# Tuning a nanobody against an archaeal ArsR regulator

The surface this nanobody covers combines helices with a loop rich in aromatic side chains, and has charged residues mixed in. It belongs to an ArsR family transcriptional regulator from a Candidatus Woesearchaeota archaeon.

Target sequence: MMEKEVVSKAKGGLANMMGKSVFLKTFGDSPINRVLDFLTVFDSFDYSIADIAENSNVGYSTLKILIKDLVKREIVVQTRISGKNKMYKLNRDNPLVESFVQFYWNITNKEGRKLVKPMTA

Starting nanobody (117 residues): QVQLQESGGGLVQAGGSLRLSCAASGSISDEYPLGWYRQAPGKQRELVAVIYGTRTSYADSVKGRFTISRDNAKNTVYLQMDSLRPEDTAVYYCNAELKGLGSADYWGQGTQVTVSS

Numbering runs sequentially along each chain, without an antibody scheme. At the start, the binder's CDR2 loop covers target V41, F42, F45 and Y47, while CDR1 and CDR3 reach the stretch from target W105 to G112. All structures here, and every gain, loss or tie in binding, are computed rather than measured.

Each round mutates the running best and is compared with it.

## Round 1: E97→Q

E97→Q is predicted to boost binding and becomes the running best. Neither side chain at this CDR3 position holds a steady target contact, but the pose shifts and binder L101 comes to rest against target N106. Removing a negative charge may help indirectly, perhaps by changing how the loop sits.

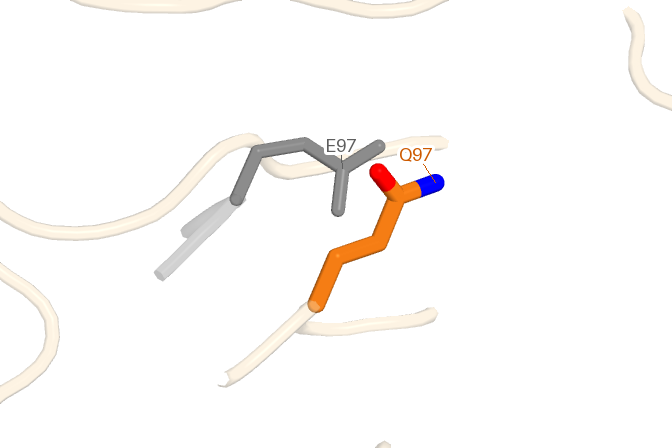
E97→Q, with the old side chain gray and the new one orange; target residues, blue in other close-ups, are too distant to appear. Dashes in these pictures mark polar contacts in a single prediction; the text follows the consensus of the predictions, so the two can differ.

## Round 2: Y52→L + T56→L

With Y52→L + T56→L, the nanobody is predicted to bind more weakly, so the pair is dropped. In CDR2, Y52 lies against target V41 and W105, while T56 grazes target F42 and N55. The variant cannot be placed reliably, leaving its contacts unknown. Either the lost aromatic ring or the bulkier residue at 56 could be responsible.

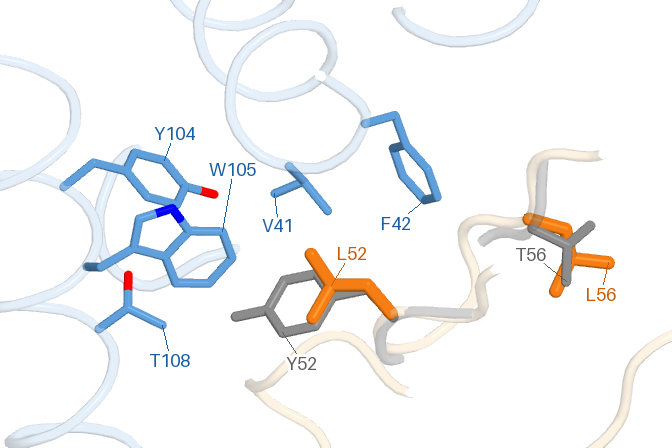
Y52→L + T56→L laid onto the earlier pose, near target V41, F42 and W105.

## Round 3: V50→Q + Y52→I

V50→Q + Y52→I is computed to be unfavorable and is not kept. Binder I52 retains target V41 and trades W105 for F42. Binder V50 sits against target F42, whereas Q50 only brushes it and V41, suggesting that a polar amide suits this greasy spot poorly. The shifted pose adds contacts, including binder V2 with target V116, that apparently fail to compensate.

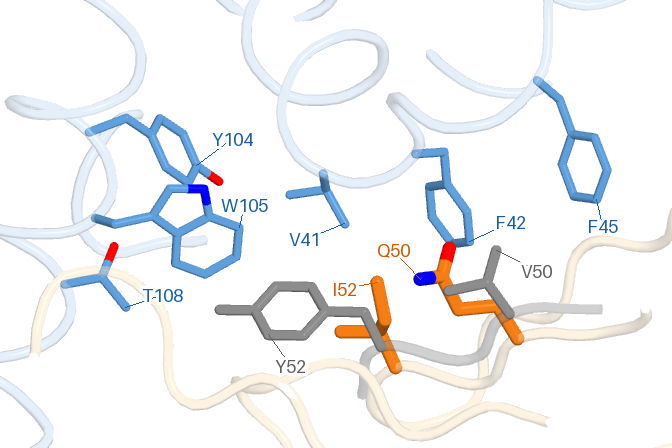
V50→Q + Y52→I beside target V41, F42, F45 and W105.

## Round 4: E31→Y + S57→W

The modelled interaction gets much weaker with E31→Y + S57→W, and the running best stands. Beforehand, binder E31 contacts target G112, and binder S57 nestles among target F42, F45 and Y47, hydrogen bonding to the tyrosine. No dependable pose emerges afterward. Tryptophan may be too large for the serine's niche, though the change at 31 could also contribute.

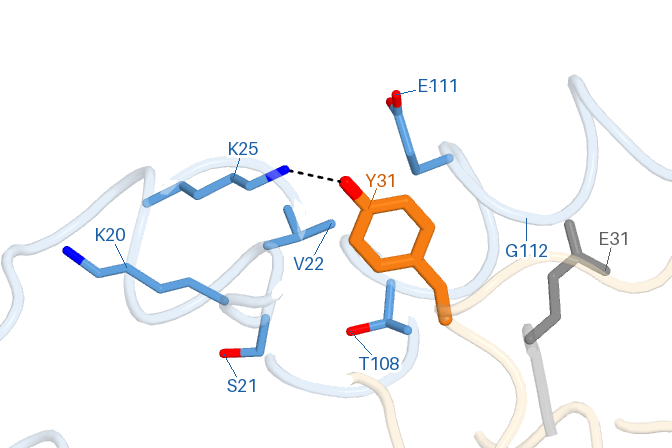
E31→Y with target residues including K25, T108, E111 and G112.

## Round 5: S29→R + Y52→P

S29→R + Y52→P is expected to make a far weaker binder and is discarded. S29 in CDR1 has no lasting target contact, while binder Y52 meets target V41 and W105. The variant's placement is uncertain. Proline removes the aromatic ring and constrains the backbone, which could distort CDR2, but the arginine's effect cannot be separated out.

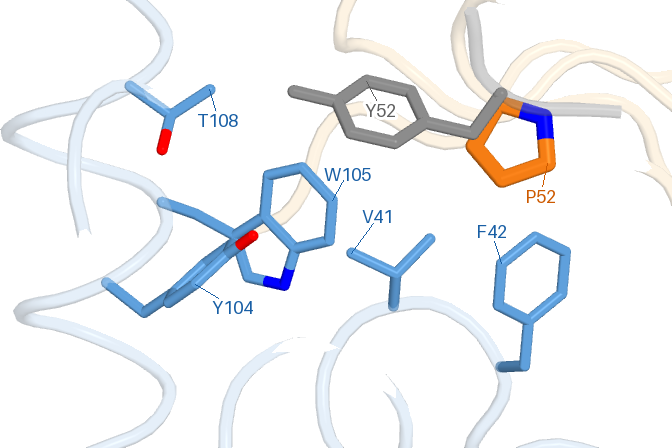
Y52→P laid onto the earlier pose, with target V41, F42 and W105.

## Round 6: Y32→H + K99→I

Y32→H + K99→I is predicted to diminish binding, so neither mutation stays. Binder Y32 only skims target N109. K99 in CDR3 does more: it forms a salt bridge with target D43, lies against W105 and hydrogen bonds to N109 through its backbone. Isoleucine lacks lysine's charge and reach, but without a trustworthy pose the cause remains open.

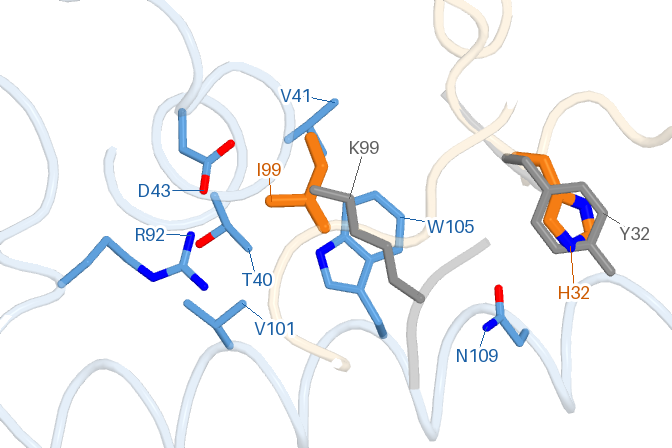
Y32→H + K99→I laid onto the earlier pose, near target D43, W105 and N109.

## Round 7: Y52→M + R55→D

The Y52→M + R55→D variant is predicted to bind much more weakly and is set aside. Binder R55 pairs with target D37 and leans on F42, so an aspartate here could turn attraction into repulsion. Binder Y52 also gives up the ring that meets target V41 and W105. The new complex is too uncertain to confirm either explanation.

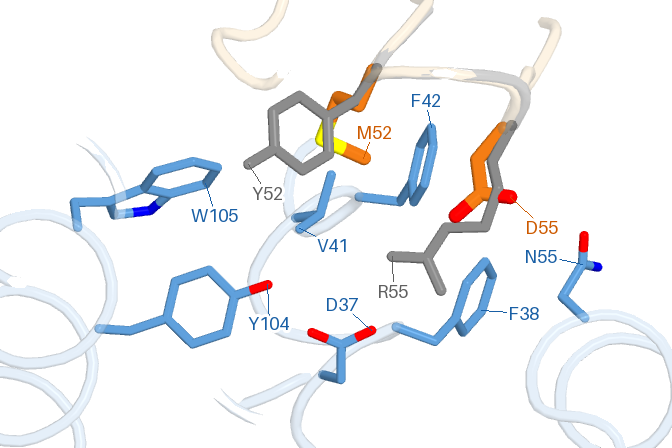
Y52→M + R55→D laid onto the earlier pose, with target D37, V41, F42 and W105.

## Round 8: E31→D + Y52→V

E31→D + Y52→V is predicted to bind more tightly and becomes the running best. Binder D31 contacts target T108 in place of G112, and the compact V52 meets hydrophobic target V41 and F42, giving up W105.

The pose shifts too. Binder S27 and S29 form backbone hydrogen bonds with target K117 and L115, respectively, and binder V2 reaches target V116, while binder L101 leaves target N106. The benefit may come from this rearrangement as much as from either side chain.

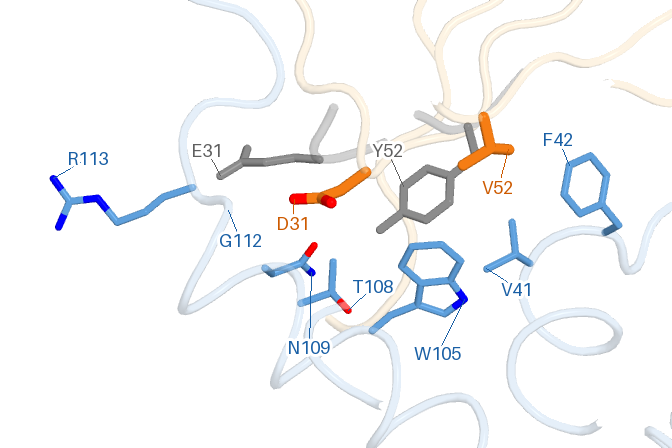
E31→D + Y52→V among target V41, F42, W105, T108 and G112.

## Round 9: S29→D + V50→I

S29→D + V50→I weakens the modelled interaction and is dropped. Binder D29 keeps the backbone hydrogen bond to target L115 but loses serine's snug fit against it. Binder I50 reaches target F45 as well as F42. Elsewhere, binder L47 gains target S44 and binder Y32 loses target N109. These mixed changes point to no clear cause.

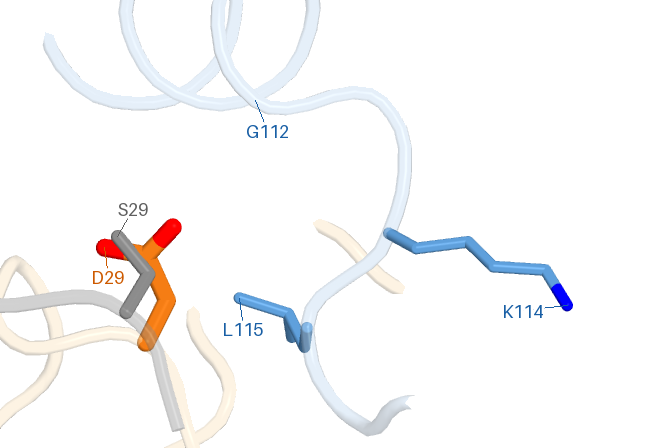
S29→D beside target G112, K114 and L115.

## Round 10: P33→L + V52→H

P33→L + V52→H is expected to be a much stronger binder and takes over as the running best. Binder H52 touches target V41, F42 and W105 together, so its small aromatic ring may bridge these residues well. Binder L33 only grazes target V41, though replacing proline could reshape CDR1.

In the shifted pose, binder D31 hydrogen bonds to the backbone of target K110, and binder L98 and L101 settle against target N109 and N106, respectively. The contacts that binder V2, S27 and S29 gained in round 8 disappear.

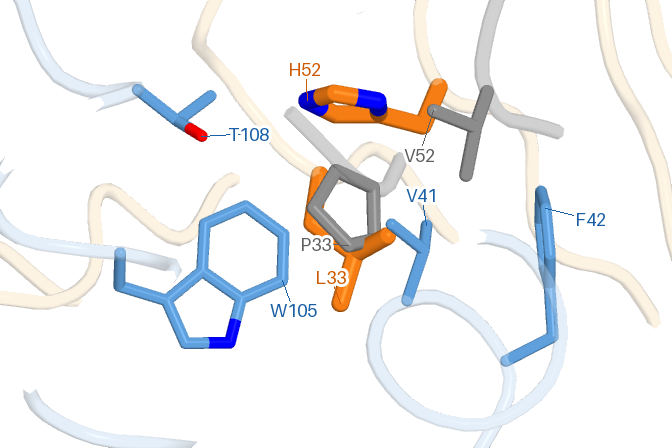
P33→L + V52→H with target V41, F42, W105 and T108.

## Round 11: H52→E + S57→Y

H52→E + S57→Y is computed to be strongly unfavorable and is rejected. Binder E52 retains only target W105, and binder Y57 only target F42, losing the hydrogen bond to Y47. The pose moves, breaking the salt bridge between binder D60 and target R80. A charge beside hydrophobic residues and a large ring in a small niche are both plausible causes.

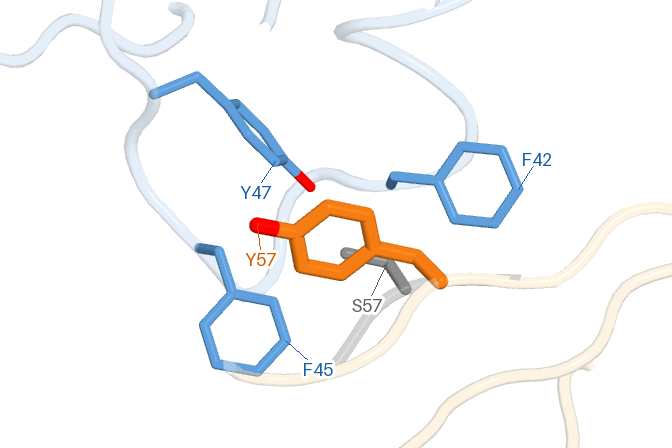
S57→Y next to target F42, F45 and Y47.

## Round 12: H52→V + Y58→D

Predicted binding weakens with H52→V + Y58→D, leaving the running best unchanged. Valine keeps target V41 and F42 but loses W105, while binder position 58 skims target F45 either way. Binder L101 gains a backbone hydrogen bond with target G112. The result fits a useful role for histidine, although the added aspartate may share the blame.

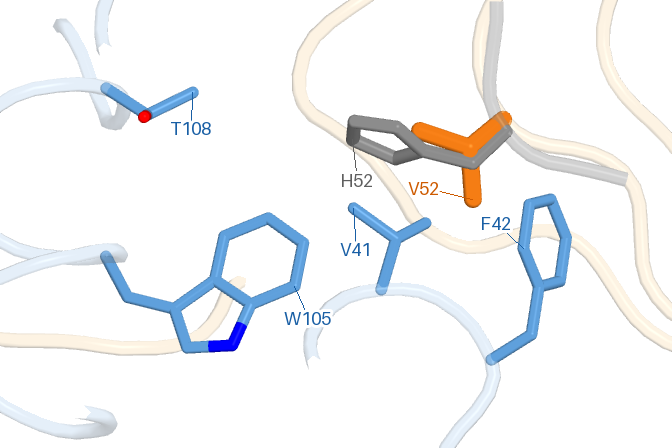
H52→V with target V41, F42, W105 and T108.

## Round 13: S103→A

S103→A leaves predicted binding about the same and is not carried forward. Neither residue at this CDR3 position makes a persistent target contact, so the serine hydroxyl appears to contribute little.

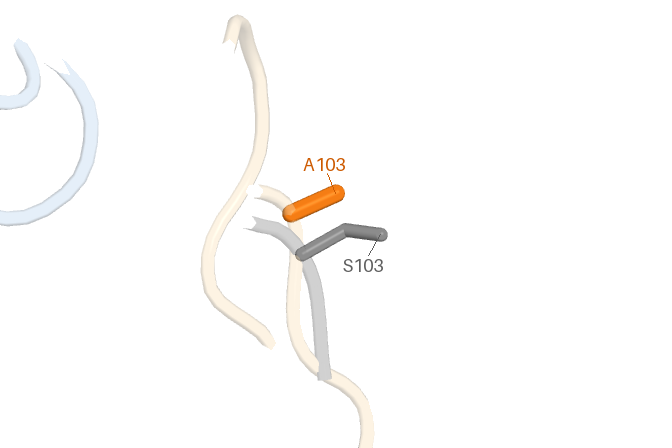
S103→A, with no target residue near enough to draw.

## Round 14: L98→P + G100→D

L98→P + G100→D is predicted to diminish binding sharply and is discarded. Binder L98 rests against target N109 and E111, whereas proline hardly reaches N109. Binder G100 lightly touches target Q102, W105 and N106, while D100 meets N109 instead. As the pose shifts, binder L101 loses target N106 and binder D31 loses its bond to target K110. Both mutations restrict the backbone, which may bend CDR3 out of shape.

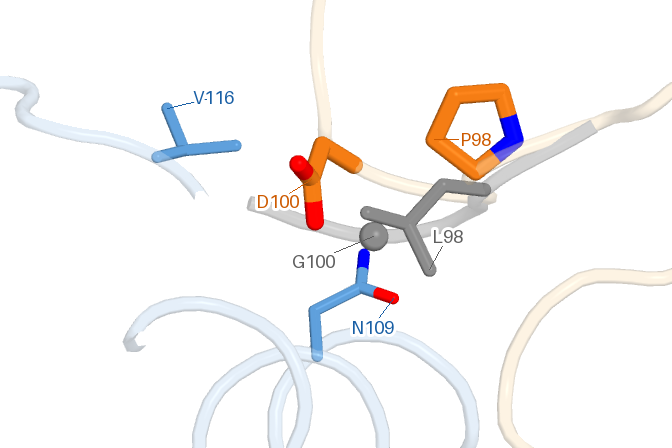
L98→P + G100→D near target N109 and V116, with the old binder laid onto the new pose.

## Round 15: Y58→M + K99→Y

Y58→M + K99→Y is expected to give a weaker binder and is not kept. Binder M58 grazes target F45 as the tyrosine does, and binder Y99 preserves both the contact with target W105 and the backbone hydrogen bond to N109. The contacts do not explain the loss.

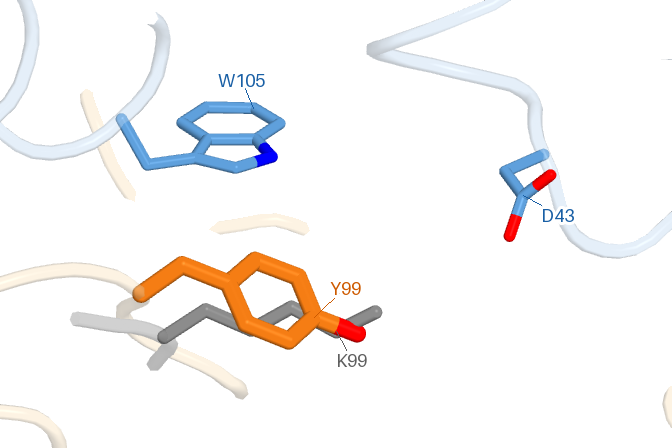
K99→Y beside target D43 and W105.

## Round 16: D31→E + K99→R

D31→E + K99→R is computed to be roughly neutral, so the running best stays. Both mutations preserve charge and existing contacts. Binder E31 also leans against target K110, and binder R99 adds a salt bridge with target D43. Such additions need not pay off, perhaps because pairing charges means stripping away some of their water.

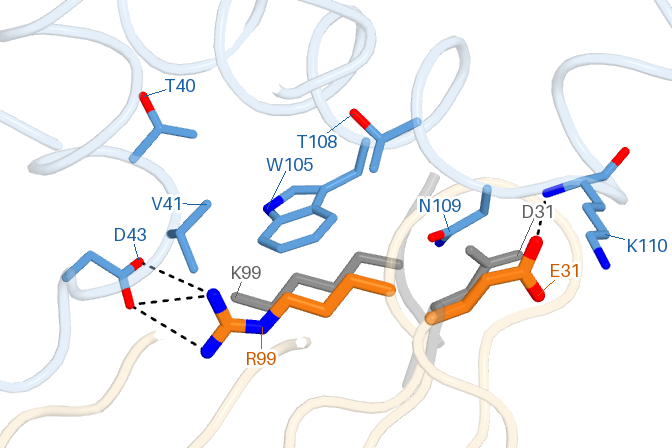
D31→E + K99→R with target D43, W105, N109 and K110.

## Round 17: S57→L

S57→L alone is predicted to bind more weakly and is dropped. Leucine touches target F38, F42, F45 and Y47 but cannot make serine's hydrogen bond to Y47. Binder D60 also loses target R80, and binder L98 loses target N109. Broader hydrophobic contact seems a poor trade for a small, well-placed hydroxyl.

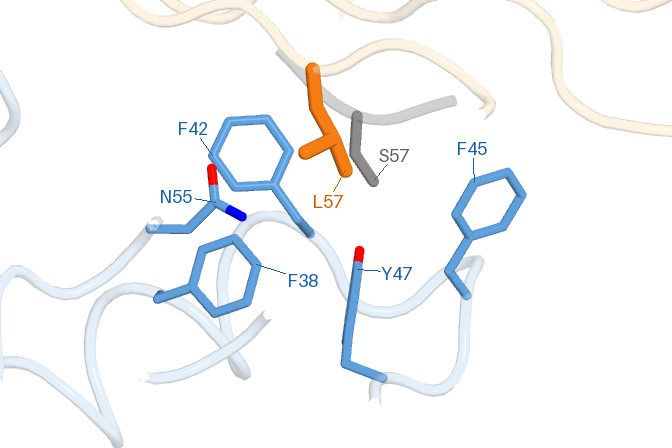
S57→L among target F38, F42, F45, Y47 and N55.

## Round 18: S57→P

With S57→P, the modelled interaction gets far weaker, and serine stays. Proline still meets target F42 and F45, and binder L33 gains firmer contact with target V41, but the hydrogen bond to target Y47 is gone. Leucine lacks that bond too, so proline's larger penalty may reflect strain in the CDR2 backbone.

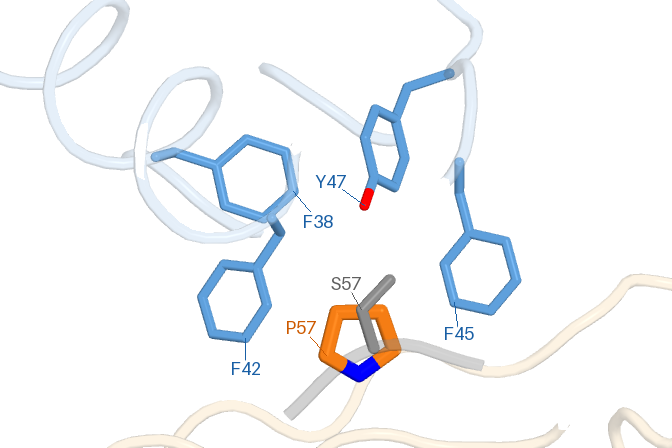
S57→P with target F38, F42, F45 and Y47.

## Round 19: G100→R + G102→P

G100→R + G102→P is predicted to bind far more weakly and is rejected. Binder R100 meets target N109 in place of glycine's light contacts, and P102 loses a glancing touch on target L115. The shifted pose separates binder S57 from target F42, breaks the bond from binder D31 to target K110, and puts binder D60 near the like charge of target D51. CDR3 may need glycine's flexibility to sit properly.

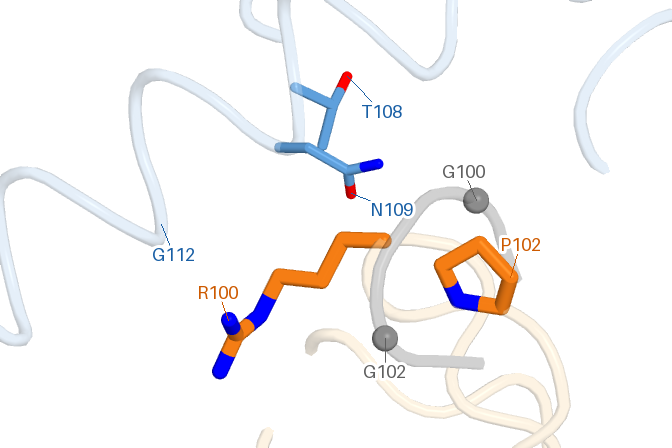
G100→R + G102→P near target T108, N109 and G112, with the old binder laid onto the new pose.

## The overall best design

The best design comes from round 10 and is predicted to bind much more tightly than the start. Its net changes are E31→D + P33→L + Y52→H + E97→Q.

Final sequence: QVQLQESGGGLVQAGGSLRLSCAASGSISDDYLLGWYRQAPGKQRELVAVIHGTRTSYADSVKGRFTISRDNAKNTVYLQMDSLRPEDTAVYYCNAQLKGLGSADYWGQGTQVTVSS

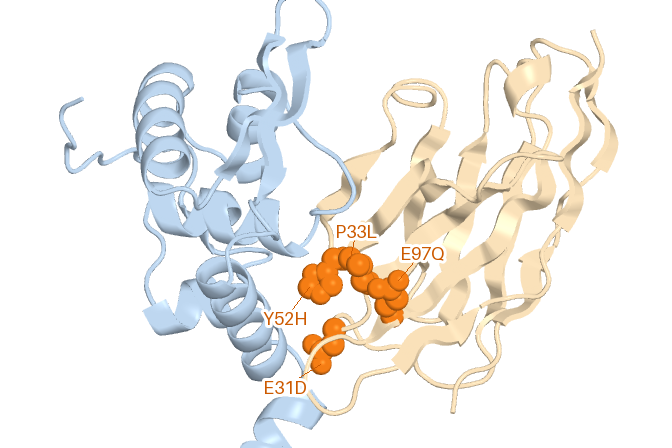
The final complex, with the target pale blue, the binder pale orange and the side chains that differ from the start as orange spheres.

## What this target wants from a binder

The predictions favor a CDR2 that fits closely over target V41, F42, F45 and Y47. The clearest preference is for serine at binder position 57, hydrogen bonded to target Y47, since leucine and proline each do worse on their own. Histidine at binder 52 spans target V41, F42 and W105, although it is never tested in isolation. Binder L47, V50 and A59 supply nonpolar contact, while binder R55, D60 and K63 pair with the opposite charges of target D37, R80 and D51, respectively.

Along target W105 to G112, the favored binder has leucines at 98 and 101, an acidic residue at 31, lysine or arginine at 99, and glycines at 100 and 102.

The predictions argue against bulk at binder 57 and new prolines in CDR2 or CDR3. Paired mutations also suggest avoiding negative charge at binder 52 or 55. Extra contacts alone are a poor guide, because several variants gain them with no improvement in predicted binding.